Shaping a nanobody against a phage head-tail joining protein

We start with a nanobody of 116 residues, its three binding loops set against a largely helical surface of a phage head-tail joining protein from an unclassified Bradyrhizobium. Every structure and binding effect we will see comes from computation, with nothing measured. Numbering runs sequentially along each chain, without an antibody scheme.

The target is MWTKSDLDKLDAAIATGASSVQFGSGDNAHRTEFRSLEQMLTIRRLIIADVYGTTSPVTYVSHTRD

The starting design is QVQLVESGGGLVQPRGSLRLSCAASGFLSIIDSISWYRQAPGKEREMVSTILIRNGVTNYSDSVKGRFTISRDNAKNTVYLHMNSLKPEDTAVYYCNAFYGGEFPWGQGTQVTVSS

This is the structural model for those sequences.
């Protein structure tokens, strides 16, 4: 399962243009090499789903309802 | 379905400034990122800048770092590219595109011309 720390590490790599990200910590740490920003964004979407679940846009749109 | 419309291009002198707009007709909140690309005649389309919608993290190509700034206005479903210190090599058609499990179709773009 992905964590918020994993998301933060990925977002830091995106911000700096790095293509390698070390996910996890301690004995569970592993390094993933990405080939493109598109690949990083695809994985990022999966991480967000794990970290935040299927959070309703209603929480995000407290200013506007459908 | 979401549509993106680029605007704000024009003719500008060297060292001038422009602000490009990328207006979304749908829900900006469901989009993971918005990126600006540009394509000069005879060249491949290249990424210029990206903004991650959830947290506002930004990325820039080396050729525009320090001169261009990407920003968003979630209330208006719009992403901006603020271009400063423009150079003739910035002349291109600029496109915005979104990522949510894949790229959206490309629009017509907006022409930016920096006079030499």
């Amino acid at each position: 399962m992905w964590t918020k720390s994993d998301l933060d590490k990925l977002d830091a790599a995106i911000a700096t243009g790095a293509s390698s990200v070390q996910f996890g910590s301690g004995d569970n740490a592993h390094r993933t090499e990405f080939r493109s920003l598109e690949q990083m964004l695809t994985i990022r979407r999966l991480i967000i789903a794990d970290v935040y679940g299927t959070t309703s846009p209603v929480t995000y749109v407290s200013h506007t309802r459908d | 379905q979401v549509q993106l419309v680029e605007s704000g291009g024009g003719l500008v002198q060297p060292r001038g400034s422009l602000r490009l707009s990328c207006a979304a007709s749908g829900f900006l909140s469901i989009i993971d990122s918005i990126s600006w690309y540009r394509q000069a005649p005879g060249k491949e389309r290249e990424m210029v800048s990206t903004i991650l919608i959830r947290n506002g993290v930004t990325n820039y190509s080396d050729s525009v770092k320090g001169r261009f700034t990407i920003s968003r206005d979630n209330a208006k479903n719009t992403v901006y590219l603020h271009m400063n210190s423009l150079k003739p090599e910035d002349t291109a058609v600029y496109y915005c595109n979104a990522f949510y499990g894949g790229e959206f179709p490309w629009g017509q773009g907006t022409q930016v011309t920096v006079s030499s």

In CDR2, the binder's L52 rests on target I14 and R44, its R54 on Y52 and its V57 on A15, while its N55 and N59 hydrogen-bond to D11 and the backbone of I14. Binder S33 and T50 meet target L41 and L37, respectively. In CDR3, F99 lies against target L41 and T42, and Y100 leans on and hydrogen-bonds to target R45. Each candidate is built from and compared with the parent, the best design so far. Substitutions are always in the binder.

We begin with R to I at position 54, T to F at 58 and Y to E at 100. This change is predicted to hurt binding. Glutamate might pair with target R45, but it gives up the ring that lay against that arginine. No reliable pose emerges, and we cannot single out a cause.

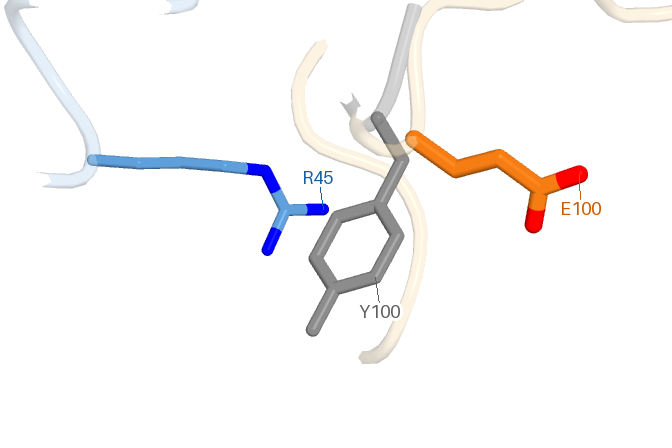
Y to E at position 100 near target R45, with old side chains gray, new ones orange and target residues blue. Here and below, any dashes link polar atoms that lie close in one sampled model; the discussion ignores those that don't recur across predictions.

With T to V at position 58 and F to Y at 99, the binder may well bind less avidly, the prediction says. Binder T58 only grazes target A15, and tyrosine keeps the ring that meets target L41 and T42. Both substitutions look mild, and the contacts do not explain why the pose becomes uncertain.

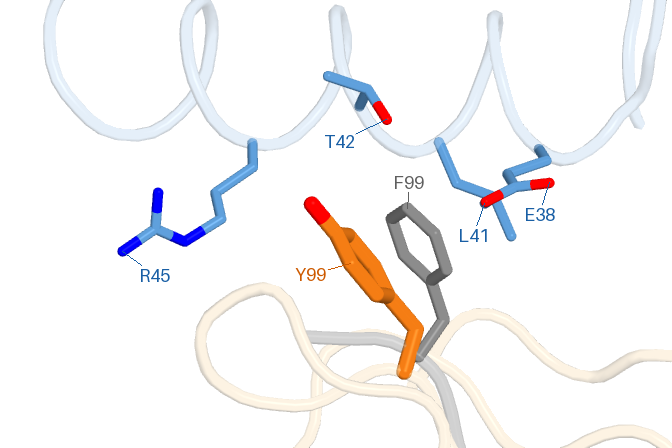
F to Y at position 99, overlaid on the parent's pose, with target E38, L41, T42 and R45.

On the next prediction, D to L at position 32 and F to R at 99 would make binding far weaker. No convincing pose forms. We remove an acid near target R44 and put a positive charge against the greasy target L41, and either could be costly.

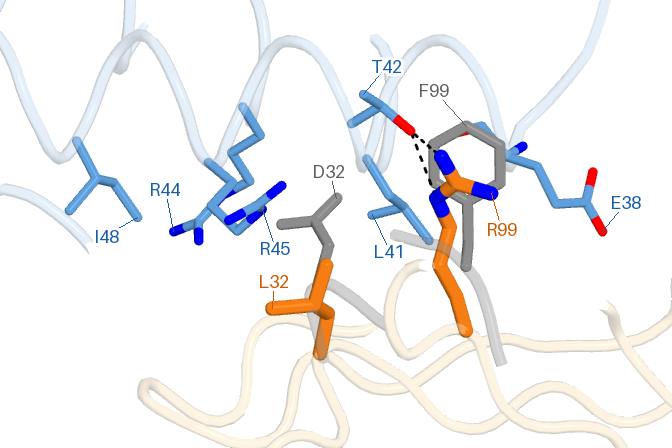
F to R at position 99 and D to L at 32, with target L41, T42, R44 and R45.

Now take D to G at position 32, L to R at 52 and Y to W at 100. The change is expected to hurt binding badly, and the pose is unresolved. Arginine at 52 would face the target's own R44, so repulsion is plausible, though the other substitutions may contribute.

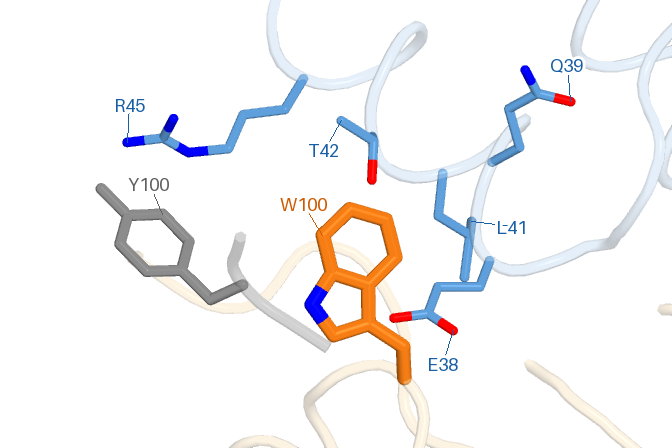
Y to W at position 100, overlaid on the parent's pose, with target L41, T42 and R45.

With S to P at position 29, D to S at 32 and F to Y at 99, the modelled binder holds the target less avidly. Binder S29 has no lasting contact to lose, but proline restricts the backbone and serine removes a charge near target R44. Without a trustworthy pose, these remain guesses.

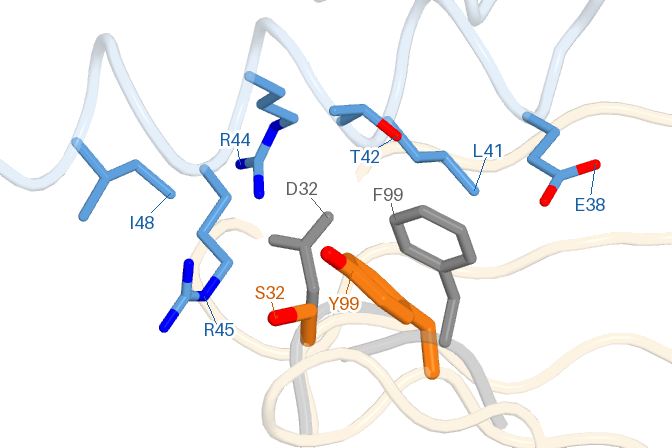
F to Y at position 99 and D to S at 32, overlaid on the parent's pose, with target L41, T42 and R44.

F to L at position 99, on its own, would make predicted binding much weaker. The complex no longer settles. Leucine is still hydrophobic, so the patch at target L41 and T42 probably needs the breadth of a flat ring.

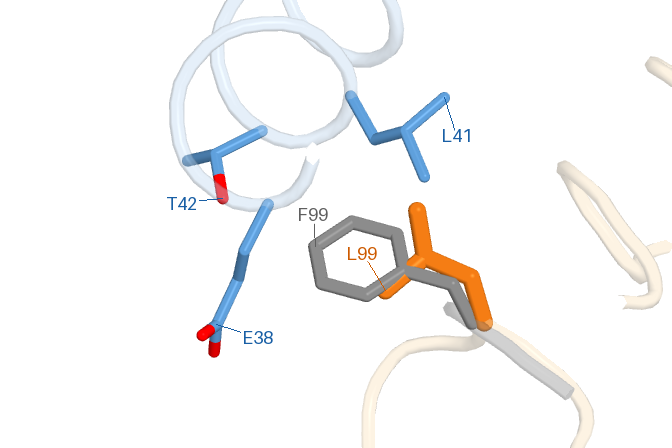
F to L at position 99, overlaid on the parent's pose, with target E38, L41 and T42.

Next come F to G at position 27, T to I at 50 and R to I at 54. Together they sharply hurt computed binding, leaving no dependable pose. Binder F27 only brushes target D66 but may support CDR1, while the other two residues lay against target L37 and Y52, respectively. The blame cannot be divided.

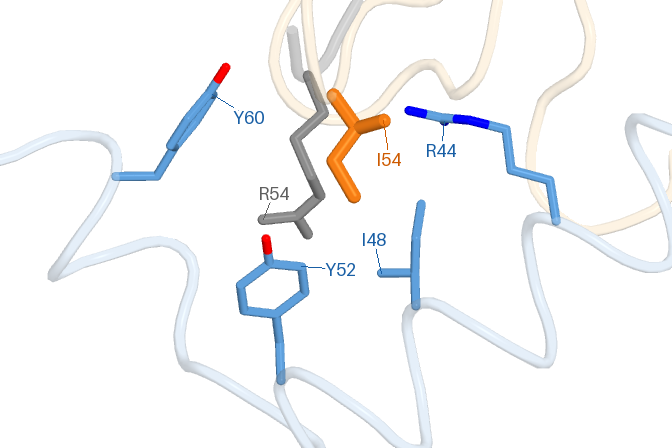
R to I at position 54, overlaid on the parent's pose, with target R44, I48, Y52 and Y60.

With R to Y at position 54 and G to D at 56, we expect the binder to bind less avidly. Its placement becomes doubtful. The arginine lay on target Y52, and the glycine, with no steady contact itself, may help CDR2 turn.

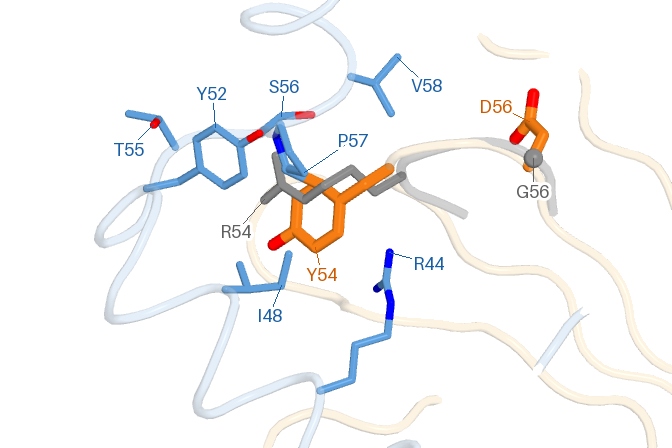
R to Y at position 54 and G to D at 56, with target R44, I48 and Y52.

S to F at position 29, T to V at 58 and F to Y at 99 would, on this prediction, make binding stronger. This becomes the parent. The pose shifts, and binder Y99 lies against target E38, L41 and T42, hydrogen-bonding to T42. Binder M47 picks up target E38, binder N59 moves its packing from target I14 to L37, and binder S33 and T50 lose their packing. Binder V58 only skims the target.

We saw the substitutions at 58 and 99 lose as a pair, so F29 makes the difference in this background. Yet it has no steady target contact, and may act through the loop's shape.

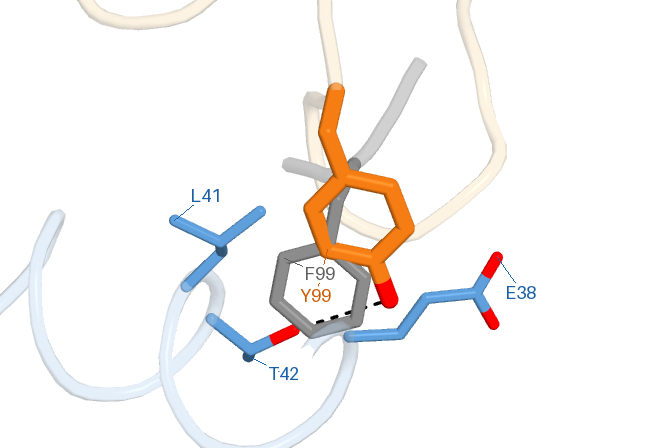
F to Y at position 99, with target E38, L41 and T42.

Changing L to I at position 28 and Y to F at 99 is predicted to be about neutral for binding, and the parent stays. The ring keeps its packing but loses the hydrogen bond to target T42. Binder position 28 lets go of target V61, and binder R54 of target I48. This suggests that the ring matters more than its hydroxyl.

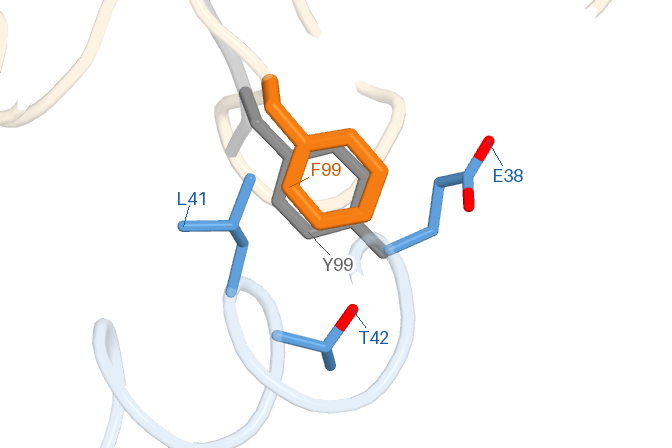
Y to F at position 99, with the parent overlaid on the new pose, beside target E38, L41 and T42.

With I to K at position 30, S to R at 35 and Y to F at 99, the binder may well bind far less avidly, as modelled. No firm pose is found. Phenylalanine was just tolerated, so suspicion falls on the two long cations, one at target V58 and one near target L41, both nonpolar partners.

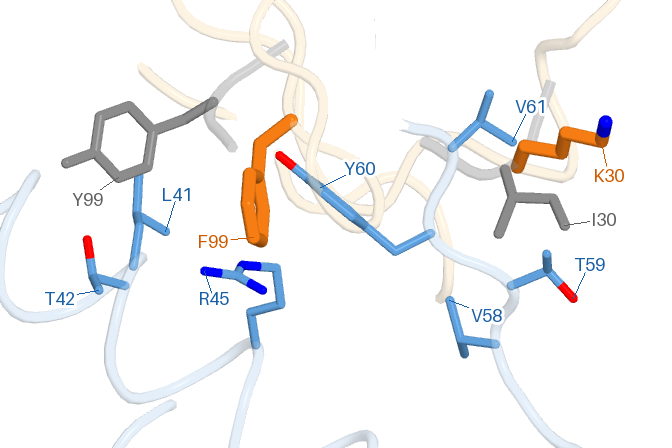
Y to F at position 99 and I to K at 30, overlaid on the parent's pose, with target L41, T42 and V58.

On our next prediction, L to N at position 52 would make binding far weaker. The leucine sits among target D11, I14 and R44, and with asparagine the pose is no longer credible. Despite the charged neighbours, this site seems to want a hydrocarbon that can cover I14 and the stem of R44.

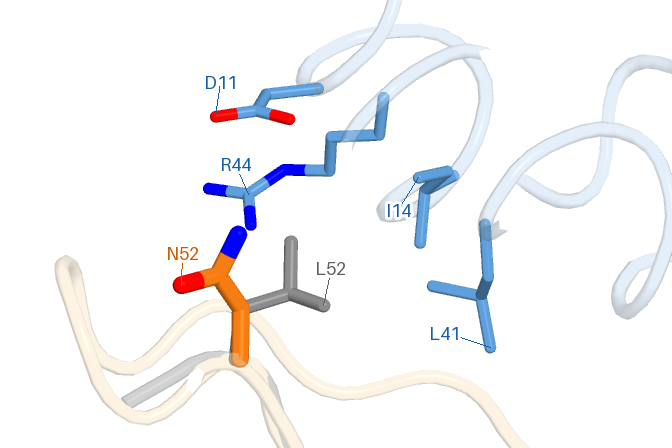
L to N at position 52, overlaid on the parent's pose, with target D11, I14, L41 and R44.

Replacing R with L at position 54 and Y with N at 99 is computed to hurt binding severely, with no clear pose. Shorter side chains probably struggle to cover target I48 and Y52 from position 54, and target E38, L41 and T42 from position 99.

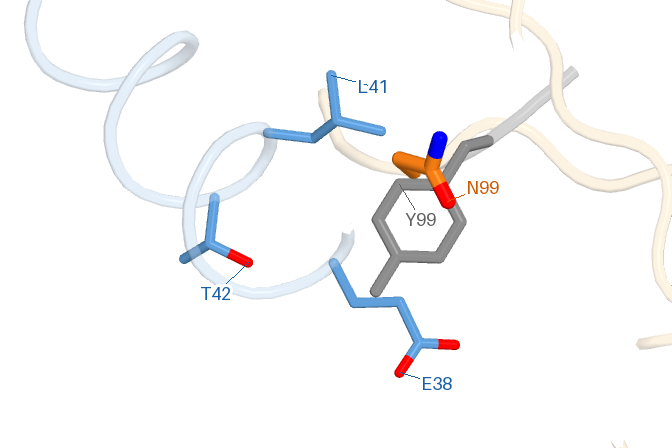
Y to N at position 99, with target E38, L41 and T42.

With S to H at position 33 and Y to Q at 99, the binder is expected to bind less avidly. Here we do have a pose, though a shifted one. Histidine reaches target L41, but glutamine leaves the ring's patch for target R45, and binder R54 loses target I48 and Y52. The new contacts apparently do not repay those losses.

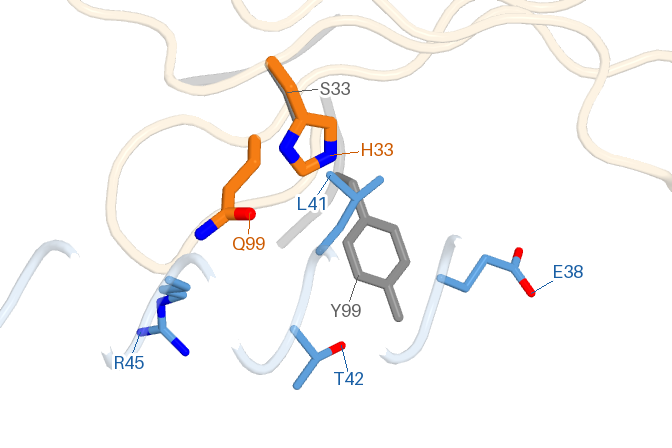
Y to Q at position 99 and S to H at 33, with target E38, L41, T42 and R45.

P to V at position 105 would make modelled binding much weaker. This proline has no steady target contact, so the interface does not explain the loss of a reliable pose. Perhaps its rigidity holds the base of CDR3 in shape.

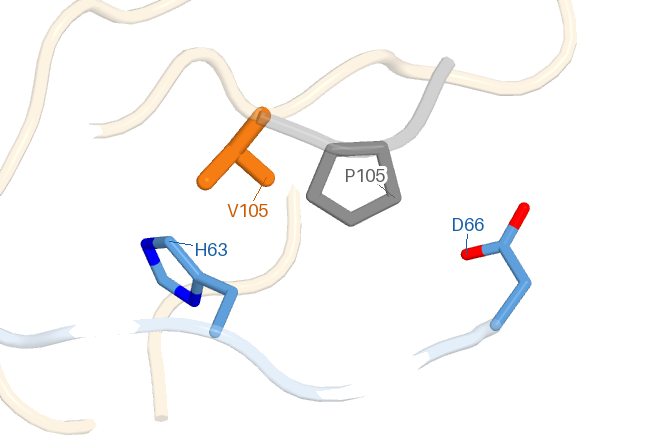
P to V at position 105, overlaid on the parent's pose, with target H63 and D66.

Now consider I to L at position 30 and F to H at 104. The change is predicted to help binding, and we carry both forward. The pose shifts, with binder L30 touching target V58 more lightly than isoleucine did and binder H104 just reaching target E38. These faint contacts do not account for the gain, and neither substitution can claim it alone.

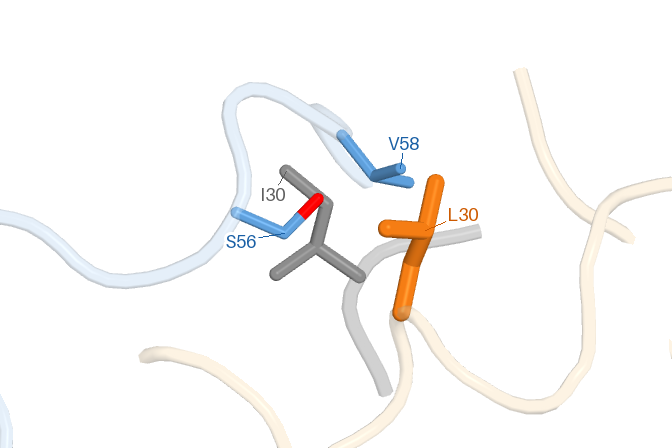
I to L at position 30, with the parent overlaid on the new pose, beside target S56 and V58.

With G to N at position 102, the binder may well bind more avidly, by this calculation, and it becomes the parent. The glycine grazed target R45, and asparagine adds only a light touch on target T55. Elsewhere, binder F29 now packs against target V61, and binder L30 against P57 and V61. The benefit may therefore be indirect, through better seating of CDR1.

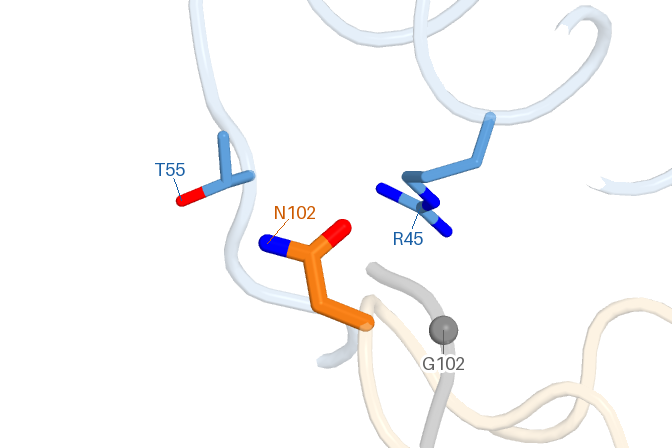
G to N at position 102, with target R45 and T55.

D to P at position 32, Y to I at 99 and G to D at 101 would make computed binding far weaker. No secure pose remains. In this parent, binder D32 forms a salt bridge with target R45, which proline cannot keep. The ring on target L41 also goes, so there are several plausible causes.

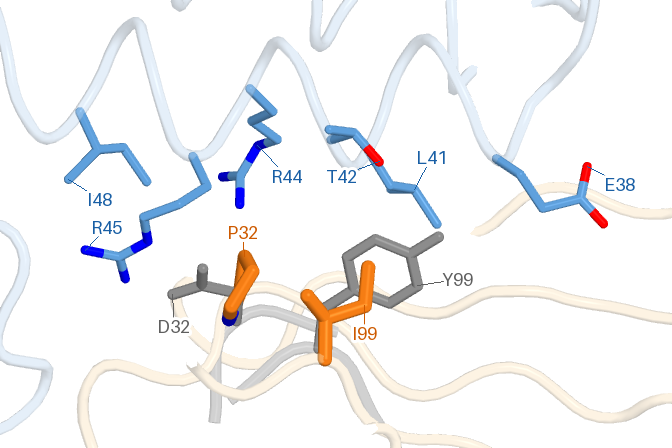
D to P at position 32 and Y to I at 99, overlaid on the parent's pose, with target L41, T42, R44 and R45.

Take S to T at position 33, V to A at 57 and Y to G at 99. This change is predicted to hurt binding greatly, and the pose is uncertain. Binder S33 has little contact, but alanine offers less surface to target I14 and A15, and glycine leaves no side chain for target L41. Lost packing is a likely reason.

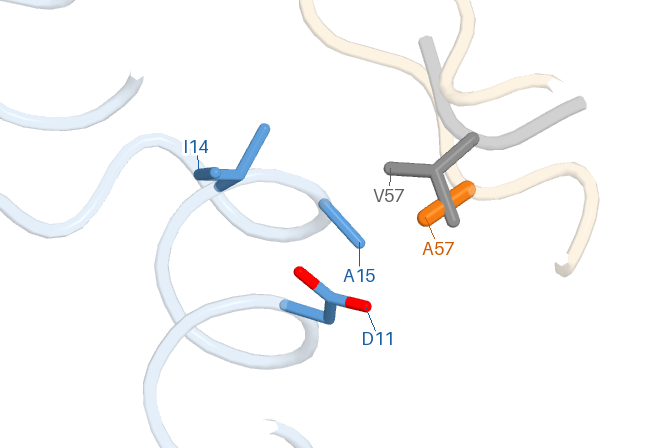
V to A at position 57, with target D11, I14 and A15.

The best design is therefore the candidate that introduced N102, carrying F29, L30, V58, Y99 and H104 as well. Its modelled interface is confident, and its predicted binding is far better than at the start.

Its sequence is QVQLVESGGGLVQPRGSLRLSCAASGFLFLIDSISWYRQAPGKEREMVSTILIRNGVVNYSDSVKGRFTISRDNAKNTVYLHMNSLKPEDTAVYYCNAYYGNEHPWGQGTQVTVSS

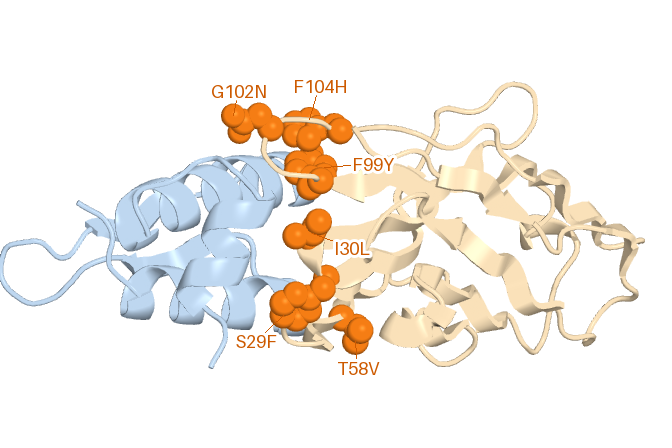
The whole final complex, with the target pale blue, the binder pale orange and side chains that differ from the start as orange spheres.

So what does this target want? The predictions favor an aromatic ring at binder position 99 over target L41, and a hydrophobic leucine at 52 against target I14 and R44. They favor a design with nonpolar F29 and L30 on the target's stretch from P57 to V61, which binder Y100 and R54 also reach, although R54 sits close to the like-charged target R45. Binder V57 covers target I14 and A15, and binder M47 and T50 meet target L37 and L41.

Around that packing sit polar contacts that were never tested singly: binder D32 with target R45, N55 with target D11, N59 with the backbone of target I14, and framework Y37 with target E38. The predictions argue against giving up the ring at 99, making 52 polar or replacing P105, and more tentatively against putting charges on the nonpolar patches. They also favor keeping F29 and N102, which remind us that a residue with little direct contact can still improve a design.